Designing a minibinder for a predicted transcriptional regulator from Eubacteriales

The starting design is a 79-residue minibinder that lays its first and third helices against a predicted transcriptional regulator from Eubacteriales, possibly one domain of that protein. Every structure and outcome here is a computer prediction, and none comes from a laboratory measurement.

Target sequence: MSWGARIQEIRKTLNLTQAEFAEKLRISQAHVSKIEKDQISPSELLLSYICCNFHVSRKWLDTGQGEMFISPERILKNQMARFGEQAFLNAISNILDERGLTVTAARSAHRADTGDPVLDRMVNTLYDLWAVGDEKLKHWAEVQFNRAFPDDITEIIQKKQKENLGHTPVG

Starting design: SEEEELAEIADAIEEKADKIADEAVKNPEKLEEAAEKIQELIKKIKGMIKEYPDLDVDLEGVLQSLKNFLSFVMQEINQ

Co-folded model of the target and the binder:
């Protein structure tokens, strides 16, 4: 199968006329027509345009082997490299959260099982909050945590620890 | 016909611009020369549009294609 035949297959798979395909590639319809008819060979530049604009695998375009289109996972990885991984994943997390999809999928793999159900619930809520990755929600949680305790909570804990050191647990 | 001759000239100009841009990407020392050559082809197409405003030939489509080739070459220069 020639490059022209494979290029035509891309266009037809996308359900585009030659005029629409040319418009998206920003070349003339006549140029598309000649390429599809194998009257001219596509340049490397034009092959790159086709791959970029329609997410076509260059391997498939060159050889006919593999899938015609690059996978959605590959498209996402390319965008992550372009925009920065953390910023991109945060944006995706926010979009999924807006749609109600992240509550189950963003649950932390870590689970507290201390034998105290109140402590477990509190710790697991924090694990889930950090797994969501929403910076505003994290900041709210940090503010609430700092406000929930007296300024001298560390001193209170240390005093209680000293009192407990005076006792030996009896089985 | 005059329309057929004009269309053939316009098509040849687009093919030439495509080849100029493709060779310049492969050989970056030619990028500035390629930009100059494509700019001259743009002037030629603009002149044809002005001279033949009533003909049924897609000269605007060719002009847009040349601008896209120039934009790509300029992007490579500024990389």
């Amino acid at each position: 199968m020639s490059w022209g035949a494979r290029i035509q297959e891309i266009r037809k798979t996308l359900n585009l006329t030659q005029a629409e395909f040319a418009e998206k590639l920003r070349i003339s319809q006549a140029h598309v027509s000649k390429i599809e008819k194998d009257q001219i060979s596509p340049s490397e530049l034009l092959l790159s345009y086709i791959c970029c604009n329609f997410h076509v695998s260059r391997k498939w375009l060159d050889t006919g082997q593999g899938e015609m289109f690059i996978s959605p996972e590959r498209i996402l990885k390319n965008q992550m490299a372009r925009f920065g991984e953390q910023a991109f994943l945060n944006a995706i997390s926010n979009i999924l959260d807006e749609r109600g999809l992240t509550v189950t999928a963003a649950r932390s793999a870590h689970r507290a099982d201390t034998g105290d159900p109140v402590l477990d619930r509190m710790v697991n809520t924090l694990y889930d909050l950090w797994a969501v990755g929403d910076e505003k929600l994290k900041h709210w949680a940090e503010v609430q945590f700092n406000r929930a305790f007296p300024d001298d909570i560390t001193e209170i804990i240390q005093k209680k620890q000293k009192e407990n050191l005076g006792h030996t647990p009896v089985g | 016909s005059e329309e057929e001759e004009l269309a053939e000239i316009a098509d040849a100009i687009e093919e030439k611009a495509d080849k100029i841009a493709d060779e310049a990407v492969k050989n970056p020392e030619k990028l500035e020369e390629a930009a100059e050559k494509i700019q001259e082809l743009i002037k030629k197409i603009k002149g044809m549009i002005k001279e033949y405003p009533d003909l049924d030939v897609d000269l605007e489509g060719v002009l847009q294609s040349l601008k896209n080739f120039l934009s790509f070459v300029m992007q490579e220069i500024n990389q």

Helix 1 offers a row of acidic side chains. Its Asp11 and Glu15 form salt bridges with target Lys34, Glu14 hydrogen-bonds to target Ser28, Asp18 to target His31 and Ser43, and Asp22 to the backbone of target Glu44 and Leu45. From helix 3, Ser65 rests on target Ile27, Asn68 on target Arg26, Phe69 on target Leu45, and Phe72 on target Leu45 and Tyr49.

Each round mutates the working design, the best binder so far, which is initially the starting design. Mutations always refer to binder residues.

1. Would Asp18→Gln, Gln64→Asp and Phe72→Val strengthen the binder's predicted grip?

Result: No, the predicted grip is far weaker. The variant has no reliable placement, so only the old contacts offer clues. Gln18 removes the charge facing target His31 and Ser43, and Val72 is much smaller than the ring that covered target Leu45 and Tyr49. Gln64 only grazed target Arg26. Any of the mutations could contribute, and none is kept.

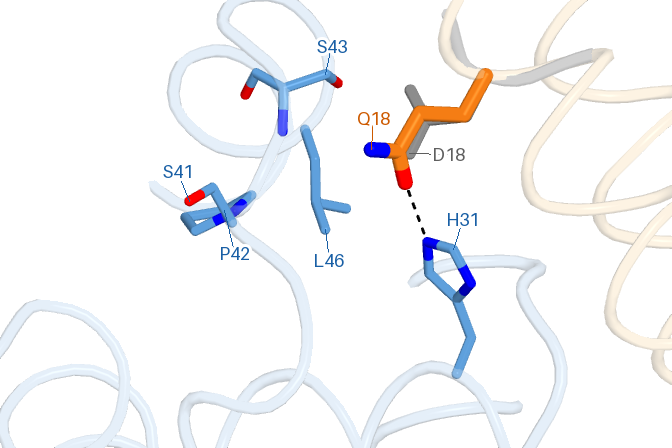
Asp18→Gln near target His31, Ser43 and Leu46, with the old side chain gray, the new one orange and target residues blue. The close-ups each come from a single predicted structure, whose polar contacts are dashed; the text counts only contacts that most of the models share.

2. Is the variant with Asp11→Asn and Gln64→Glu predicted to bind worse?

Result: Yes, worse, and its position on the target is uncertain. Asn11 keeps the size of aspartate but lacks the charge for a salt bridge with target Lys34. That may explain the decline, although the new acid at position 64 could share the blame. The starting design stays.

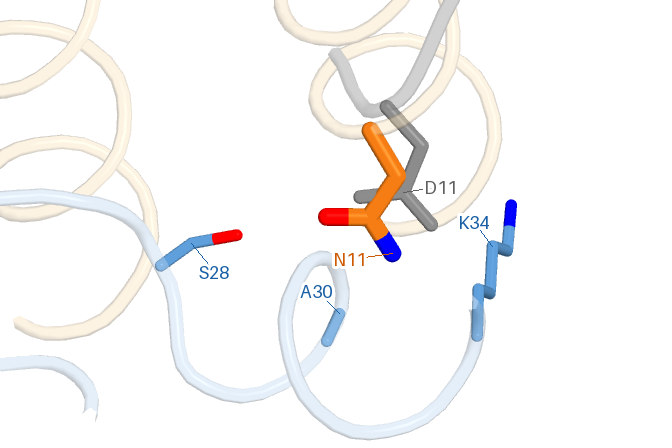
Asp11→Asn beside target Ser28, Ala30 and Lys34.

3. Where does the variant with Asp18→Arg and Lys26→Arg land relative to the working design?

Result: Far below it in the predictions, with no dependable pose. Arg26 preserves the positive charge of a binder residue that lay against target Glu44. Arg18 is the more drastic change, putting a long, positive side chain where a short acid hydrogen-bonded to target His31 and Ser43. It is the likelier cause, and both mutations are dropped.

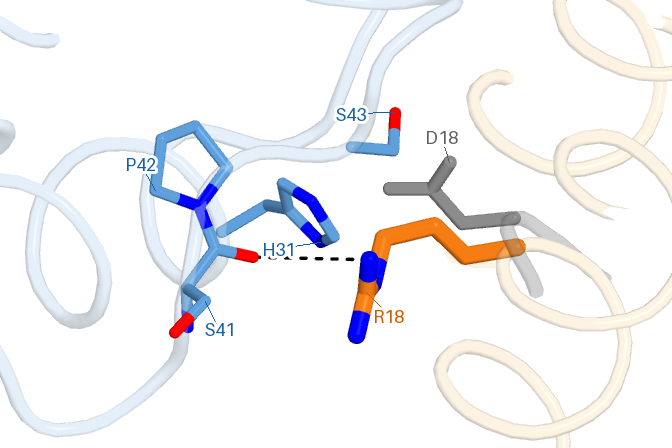
Asp18→Arg beside target His31, Pro42 and Ser43.

4. How does the variant with Asp18→Glu and Gln64→Arg fare against the target?

Result: It is predicted to fare far better. Glu18, in helix 1, keeps the hydrogen bonds to target His31 and Ser43, adds one to the Ser43 backbone, and packs against Ser43 and Leu46. Binder Asp22 also settles against target Leu45. Arg64, like the glutamine before it, only brushes target Arg26. The contacts suggest that a longer acid suits position 18, though the mutations are not tested separately. Both enter the working design.

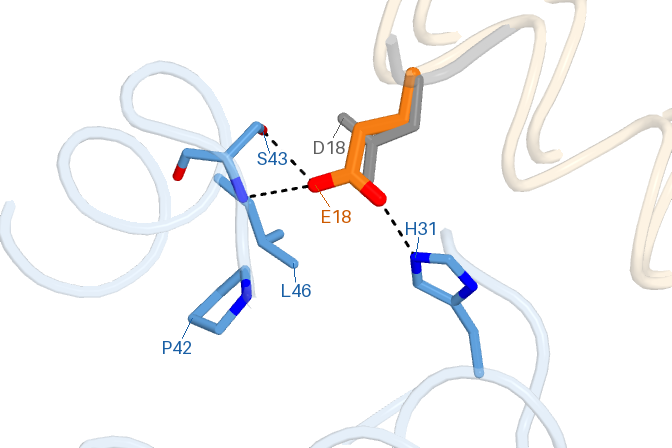
Asp18→Glu among target His31, Pro42, Ser43 and Leu46.

5. Is the variant with Glu15→Gly and Glu18→Gln a stronger predicted binder than the working design?

Result: No, it is expected to be much weaker, and no convincing complex emerges. Gly15 removes the side chain that paired with target Lys34 and touched Ile40, and glycine can also loosen a helix. Gln18 keeps the length of glutamate but gives up its charge. Either loss could matter, and neither mutation is kept.

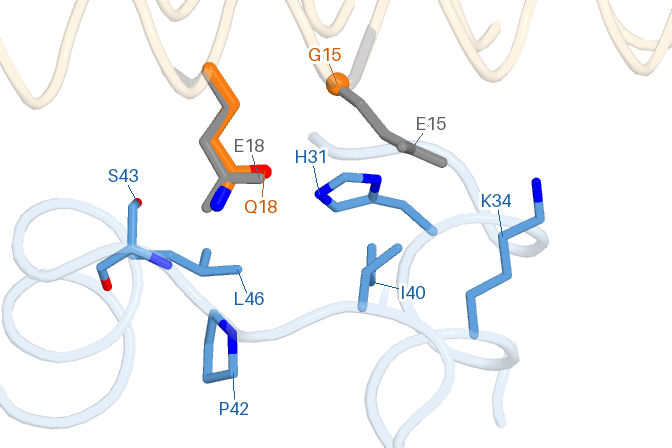
Glu18→Gln and Glu15→Gly, overlaid on the earlier pose, near target His31, Lys34, Ile40 and Ser43.

6. Would Asp11→Glu and Asn68→Phe tighten the modelled grip?

Result: Yes, binding is predicted to strengthen. Glu11 retains the salt bridge with target Lys34 and now also reaches Ala30. In helix 3, Asn68 packed only against target Arg26, whereas Phe68 also covers Ile27 and Tyr49, a largely nonpolar surface well suited to an aromatic ring. Binder Phe69 loses touch with target Leu45, but the added packing plausibly outweighs this. Both mutations are carried forward.

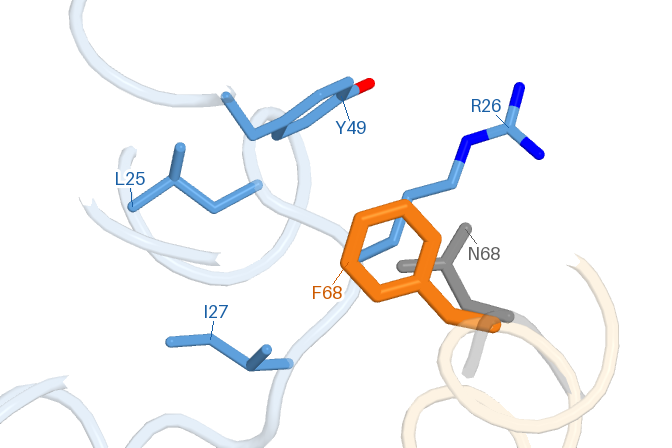
Asn68→Phe beside target Leu25, Arg26, Ile27 and Tyr49.

7. Is the variant with Asp22→Glu and Asp58→Gln expected to bind worse?

Result: No, about equally in the predictions. Glu22 still packs on target Ser43 and hydrogen-bonds to the Glu44 backbone, but it loses its contacts with Leu45. In a binder loop, Gln58 gives up a faint contact with target Ser28 and Gln29. Meanwhile, binder Arg64 comes to rest against target Glu23. Gains and losses may cancel, and the working design is unchanged.

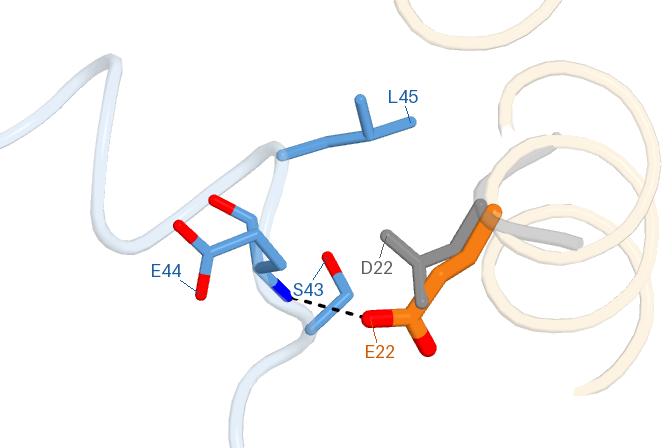
Asp22→Glu beside target Ser43, Glu44 and Leu45.

8. Where do Glu11→Arg, Gly61→Tyr and Phe72→His place the binder relative to the working design?

Result: Far below it in predicted binding, with no well-defined position on the target. Arg11 turns a salt bridge with target Lys34 into a meeting of like charges. Tyr61 adds a bulky ring where glycine just skimmed target Ile27 and Ser28, and His72 brings a more polar ring to target Leu45 and Tyr49. Each is a plausible liability, and all are discarded.

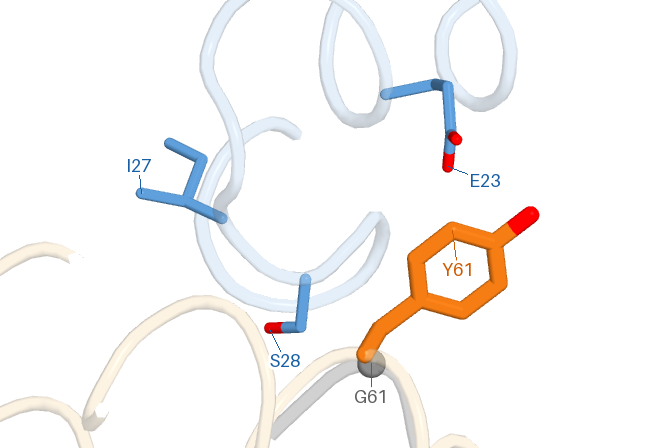
Gly61→Tyr near target Glu23, Ile27 and Ser28.

9. How does the variant with Asp22→Glu, Gln39→Lys and Ser65→Gly compare with the working design?

Result: It is predicted to fare better. As in round 7, Glu22 holds target Ser43 and Glu44 while releasing Leu45, and binder Arg64 gains contact with target Glu23. Position 39, in helix 2, makes no lasting contact before or after. Gly65 only skims target Arg26 and Ile27, where serine packed on Ile27. Removing that side chain may let helix 3 settle more comfortably, but the contacts do not clearly explain the gain. All three mutations join the working design.

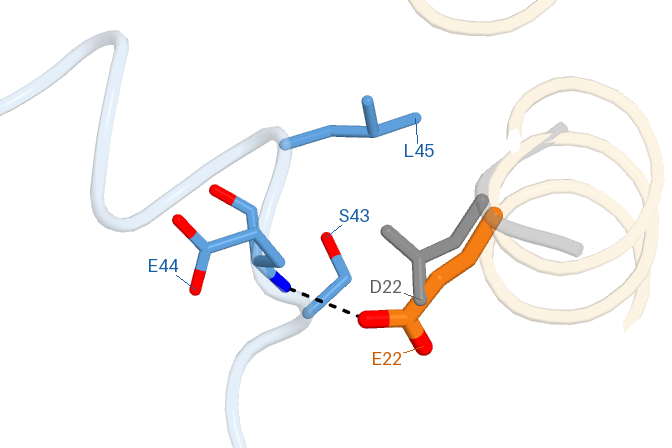
Asp22→Glu with target Ser43, Glu44 and Leu45.

10. Do Glu15→His, Arg64→Lys and Phe69→Ala make a stronger predicted binder?

Result: No, a far weaker one, whose modelled placement cannot be trusted. His15 removes an acid paired with target Lys34, and Ala69 removes a ring that now lies on target Ile27. By this stage, Arg64 packs against target Glu23 and Arg26 and hydrogen-bonds to the Ile27 backbone, a role that lysine may fill poorly despite its matching charge. The effects cannot be separated, and nothing is kept.

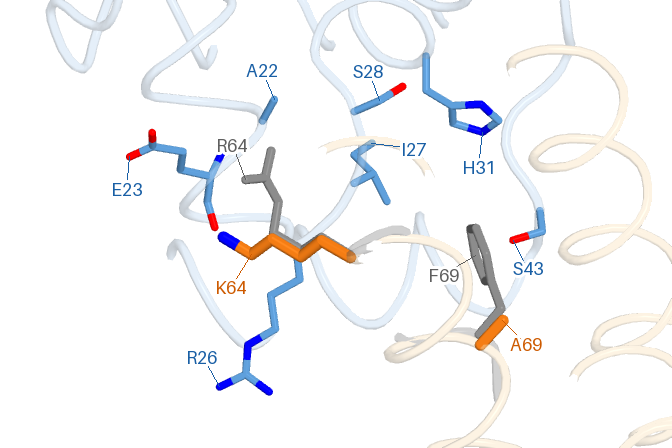
Arg64→Lys and Phe69→Ala, overlaid on the earlier pose, near target Glu23, Arg26 and Ile27.

11. Would Glu14→Arg and Glu18→Thr strengthen the predicted hold on the target?

Result: No, the predicted hold weakens sharply, and the pose is left unresolved. Glu14 hydrogen-bonded to both the side chain and backbone of target Ser28, and arginine is ill-suited to replacing a hydrogen-bond acceptor. Thr18 is uncharged and probably too short to span target His31 and Ser43. The working design keeps both glutamates.

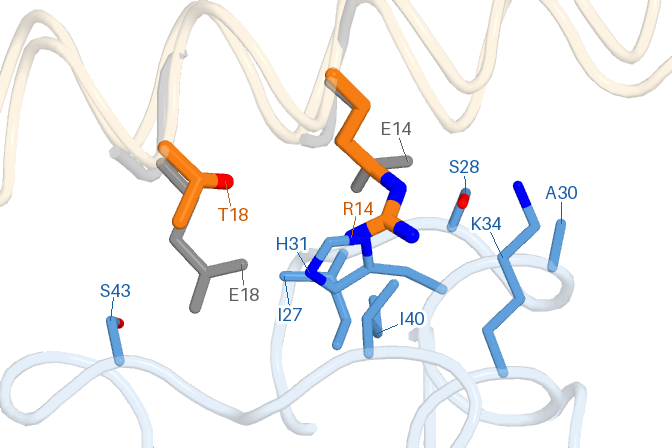
Glu18→Thr and Glu14→Arg, overlaid on the earlier pose, near target Ser28, His31 and Ser43.

12. Is the variant with Glu18→Gln and Arg64→Gln predicted to bind worse?

Result: Yes, far worse, with no reliable binding arrangement. Gln18 again neutralizes the side chain facing target His31 and Ser43, while Gln64 withdraws the positive charge beside target Glu23. Every variant carrying Gln18 so far has dropped steeply, which suggests that charge matters there, although each carries other changes too. Both mutations are set aside.

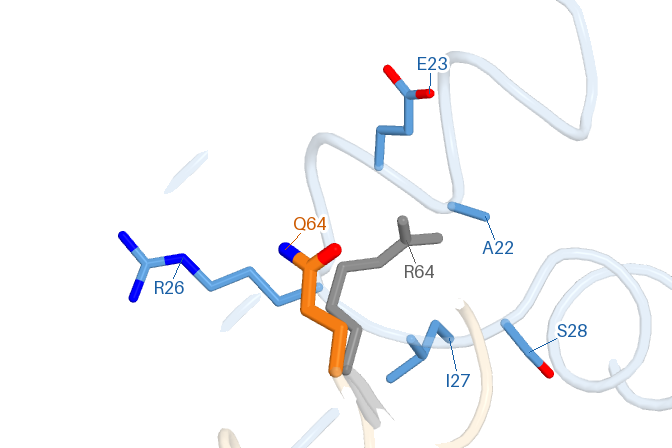
Arg64→Gln, overlaid on the earlier pose, near target Glu23, Arg26 and Ile27.

13. Where does the variant with Glu15→Phe, Gly65→Pro and Phe72→Leu land against the working design?

Result: Far below it by prediction, and it does not dock convincingly. Phe15 cannot form the salt bridge with target Lys34. Pro65 is likely to distort helix 3 next to target Arg26 and Ile27, and Leu72 offers target Leu45 a smaller surface than phenylalanine did. No single cause is established, and the working design stands.

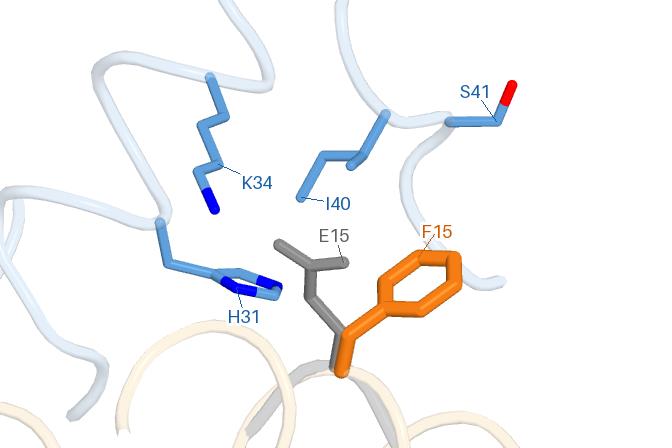
Glu15→Phe, overlaid on the earlier pose, near target His31, Lys34 and Ile40.

14. How does the binder fare with Ala7→Leu and Glu29→Ser?

Result: About equally, according to the predictions. Position 7 in helix 1 and position 29 in helix 2 make no persistent contact with the target in either form, which fits the lack of change. The mutations are not adopted.

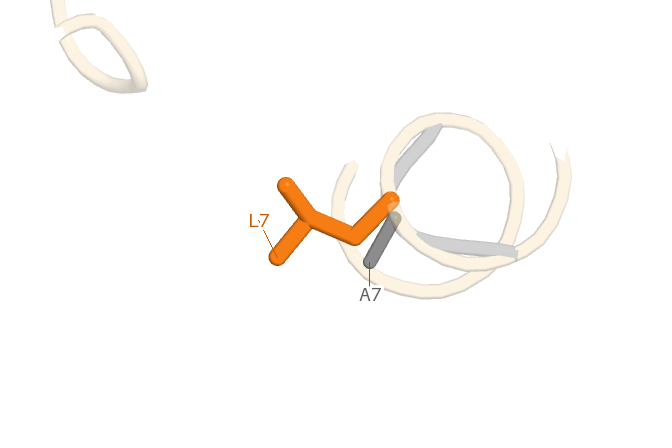
Ala7→Leu, with no target residue close enough to be drawn.

15. Is the variant with Leu6→Val, Glu22→Asp and Arg64→Met a stronger predicted binder?

Result: No, it is computed to be far weaker. Position 6 stays clear of the target, and Asp22 regains its hydrogen bond to the backbone of target Leu45. Met64 still packs against the target, at Arg26 and Ile27, but it loses the Glu23 contact and the hydrogen bond to the Ile27 backbone. Losing arginine's polar tip is the likeliest explanation, though the other mutations may contribute. None is kept.

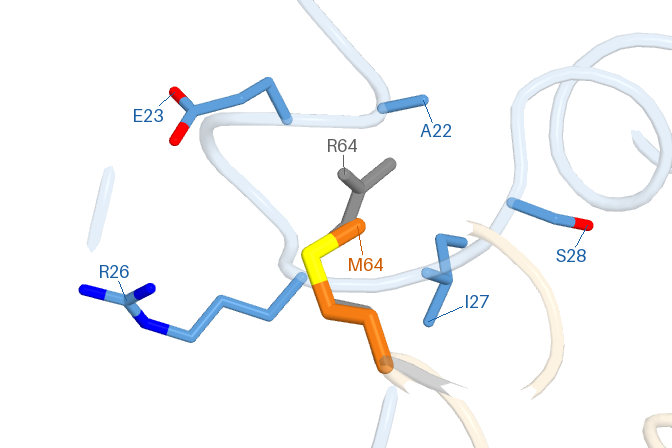
Arg64→Met beside target Glu23, Arg26 and Ile27.

16. Would Glu36→Lys, Glu40→Asp and Gln75→Asp strengthen the predicted grip?

Result: No, predicted binding stays roughly where it was. Positions 36 and 40 in helix 2 and position 75 in helix 3 have no sustained target contact before or after, which probably explains why the charge changes matter so little. The working design stays.

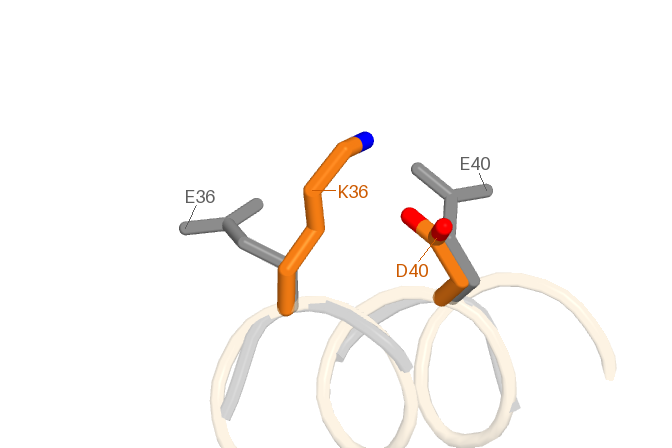
Glu36→Lys and Glu40→Asp, with no target residue near enough to be drawn.

The best design overall comes from round 9. It has a confidently modelled interface and is predicted to bind far better than the starting design. It carries Asp11→Glu, Asp18→Glu, Asp22→Glu, Gln39→Lys, Gln64→Arg, Ser65→Gly and Asn68→Phe.

Final design: SEEEELAEIAEAIEEKAEKIAEEAVKNPEKLEEAAEKIKELIKKIKGMIKEYPDLDVDLEGVLRGLKFFLSFVMQEINQ

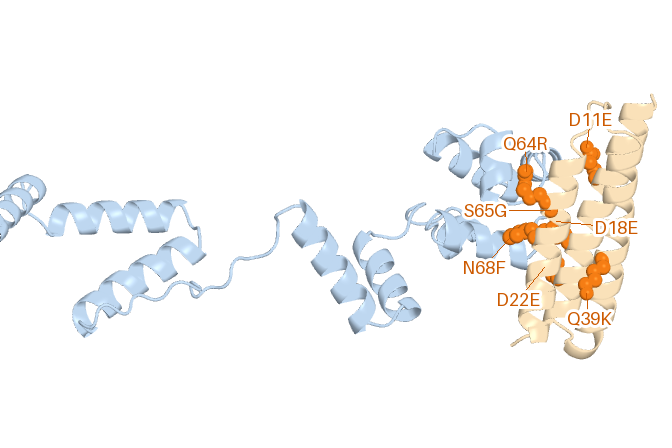
The whole final complex, with the target pale blue, the binder pale orange and the side chains that differ from the start as orange spheres.

The predictions favor an acidic face on binder helix 1: Glu11 and Glu15 for target Lys34, Glu14 for target Ser28, and especially Glu18 for target His31 and Ser43. An acid at position 22 meets the backbone of target Glu44, with no clear preference between aspartate and glutamate, and binder Val25 rests on target Leu45.

On helix 3, they favor Arg64 for target Glu23 and the Ile27 backbone, with glycine at positions 61 and 65. Phenylalanines at positions 68, 69 and 72 together cover target Arg26, Ile27, Leu45 and Tyr49.

The predictions argue against neutralizing or reversing the acids at positions 11, 14, 15 and 18, replacing Arg64, shrinking the rings at positions 69 and 72, or placing bulk at 61 or proline at 65. Because every round combines mutations, these preferences remain inferences about individual positions.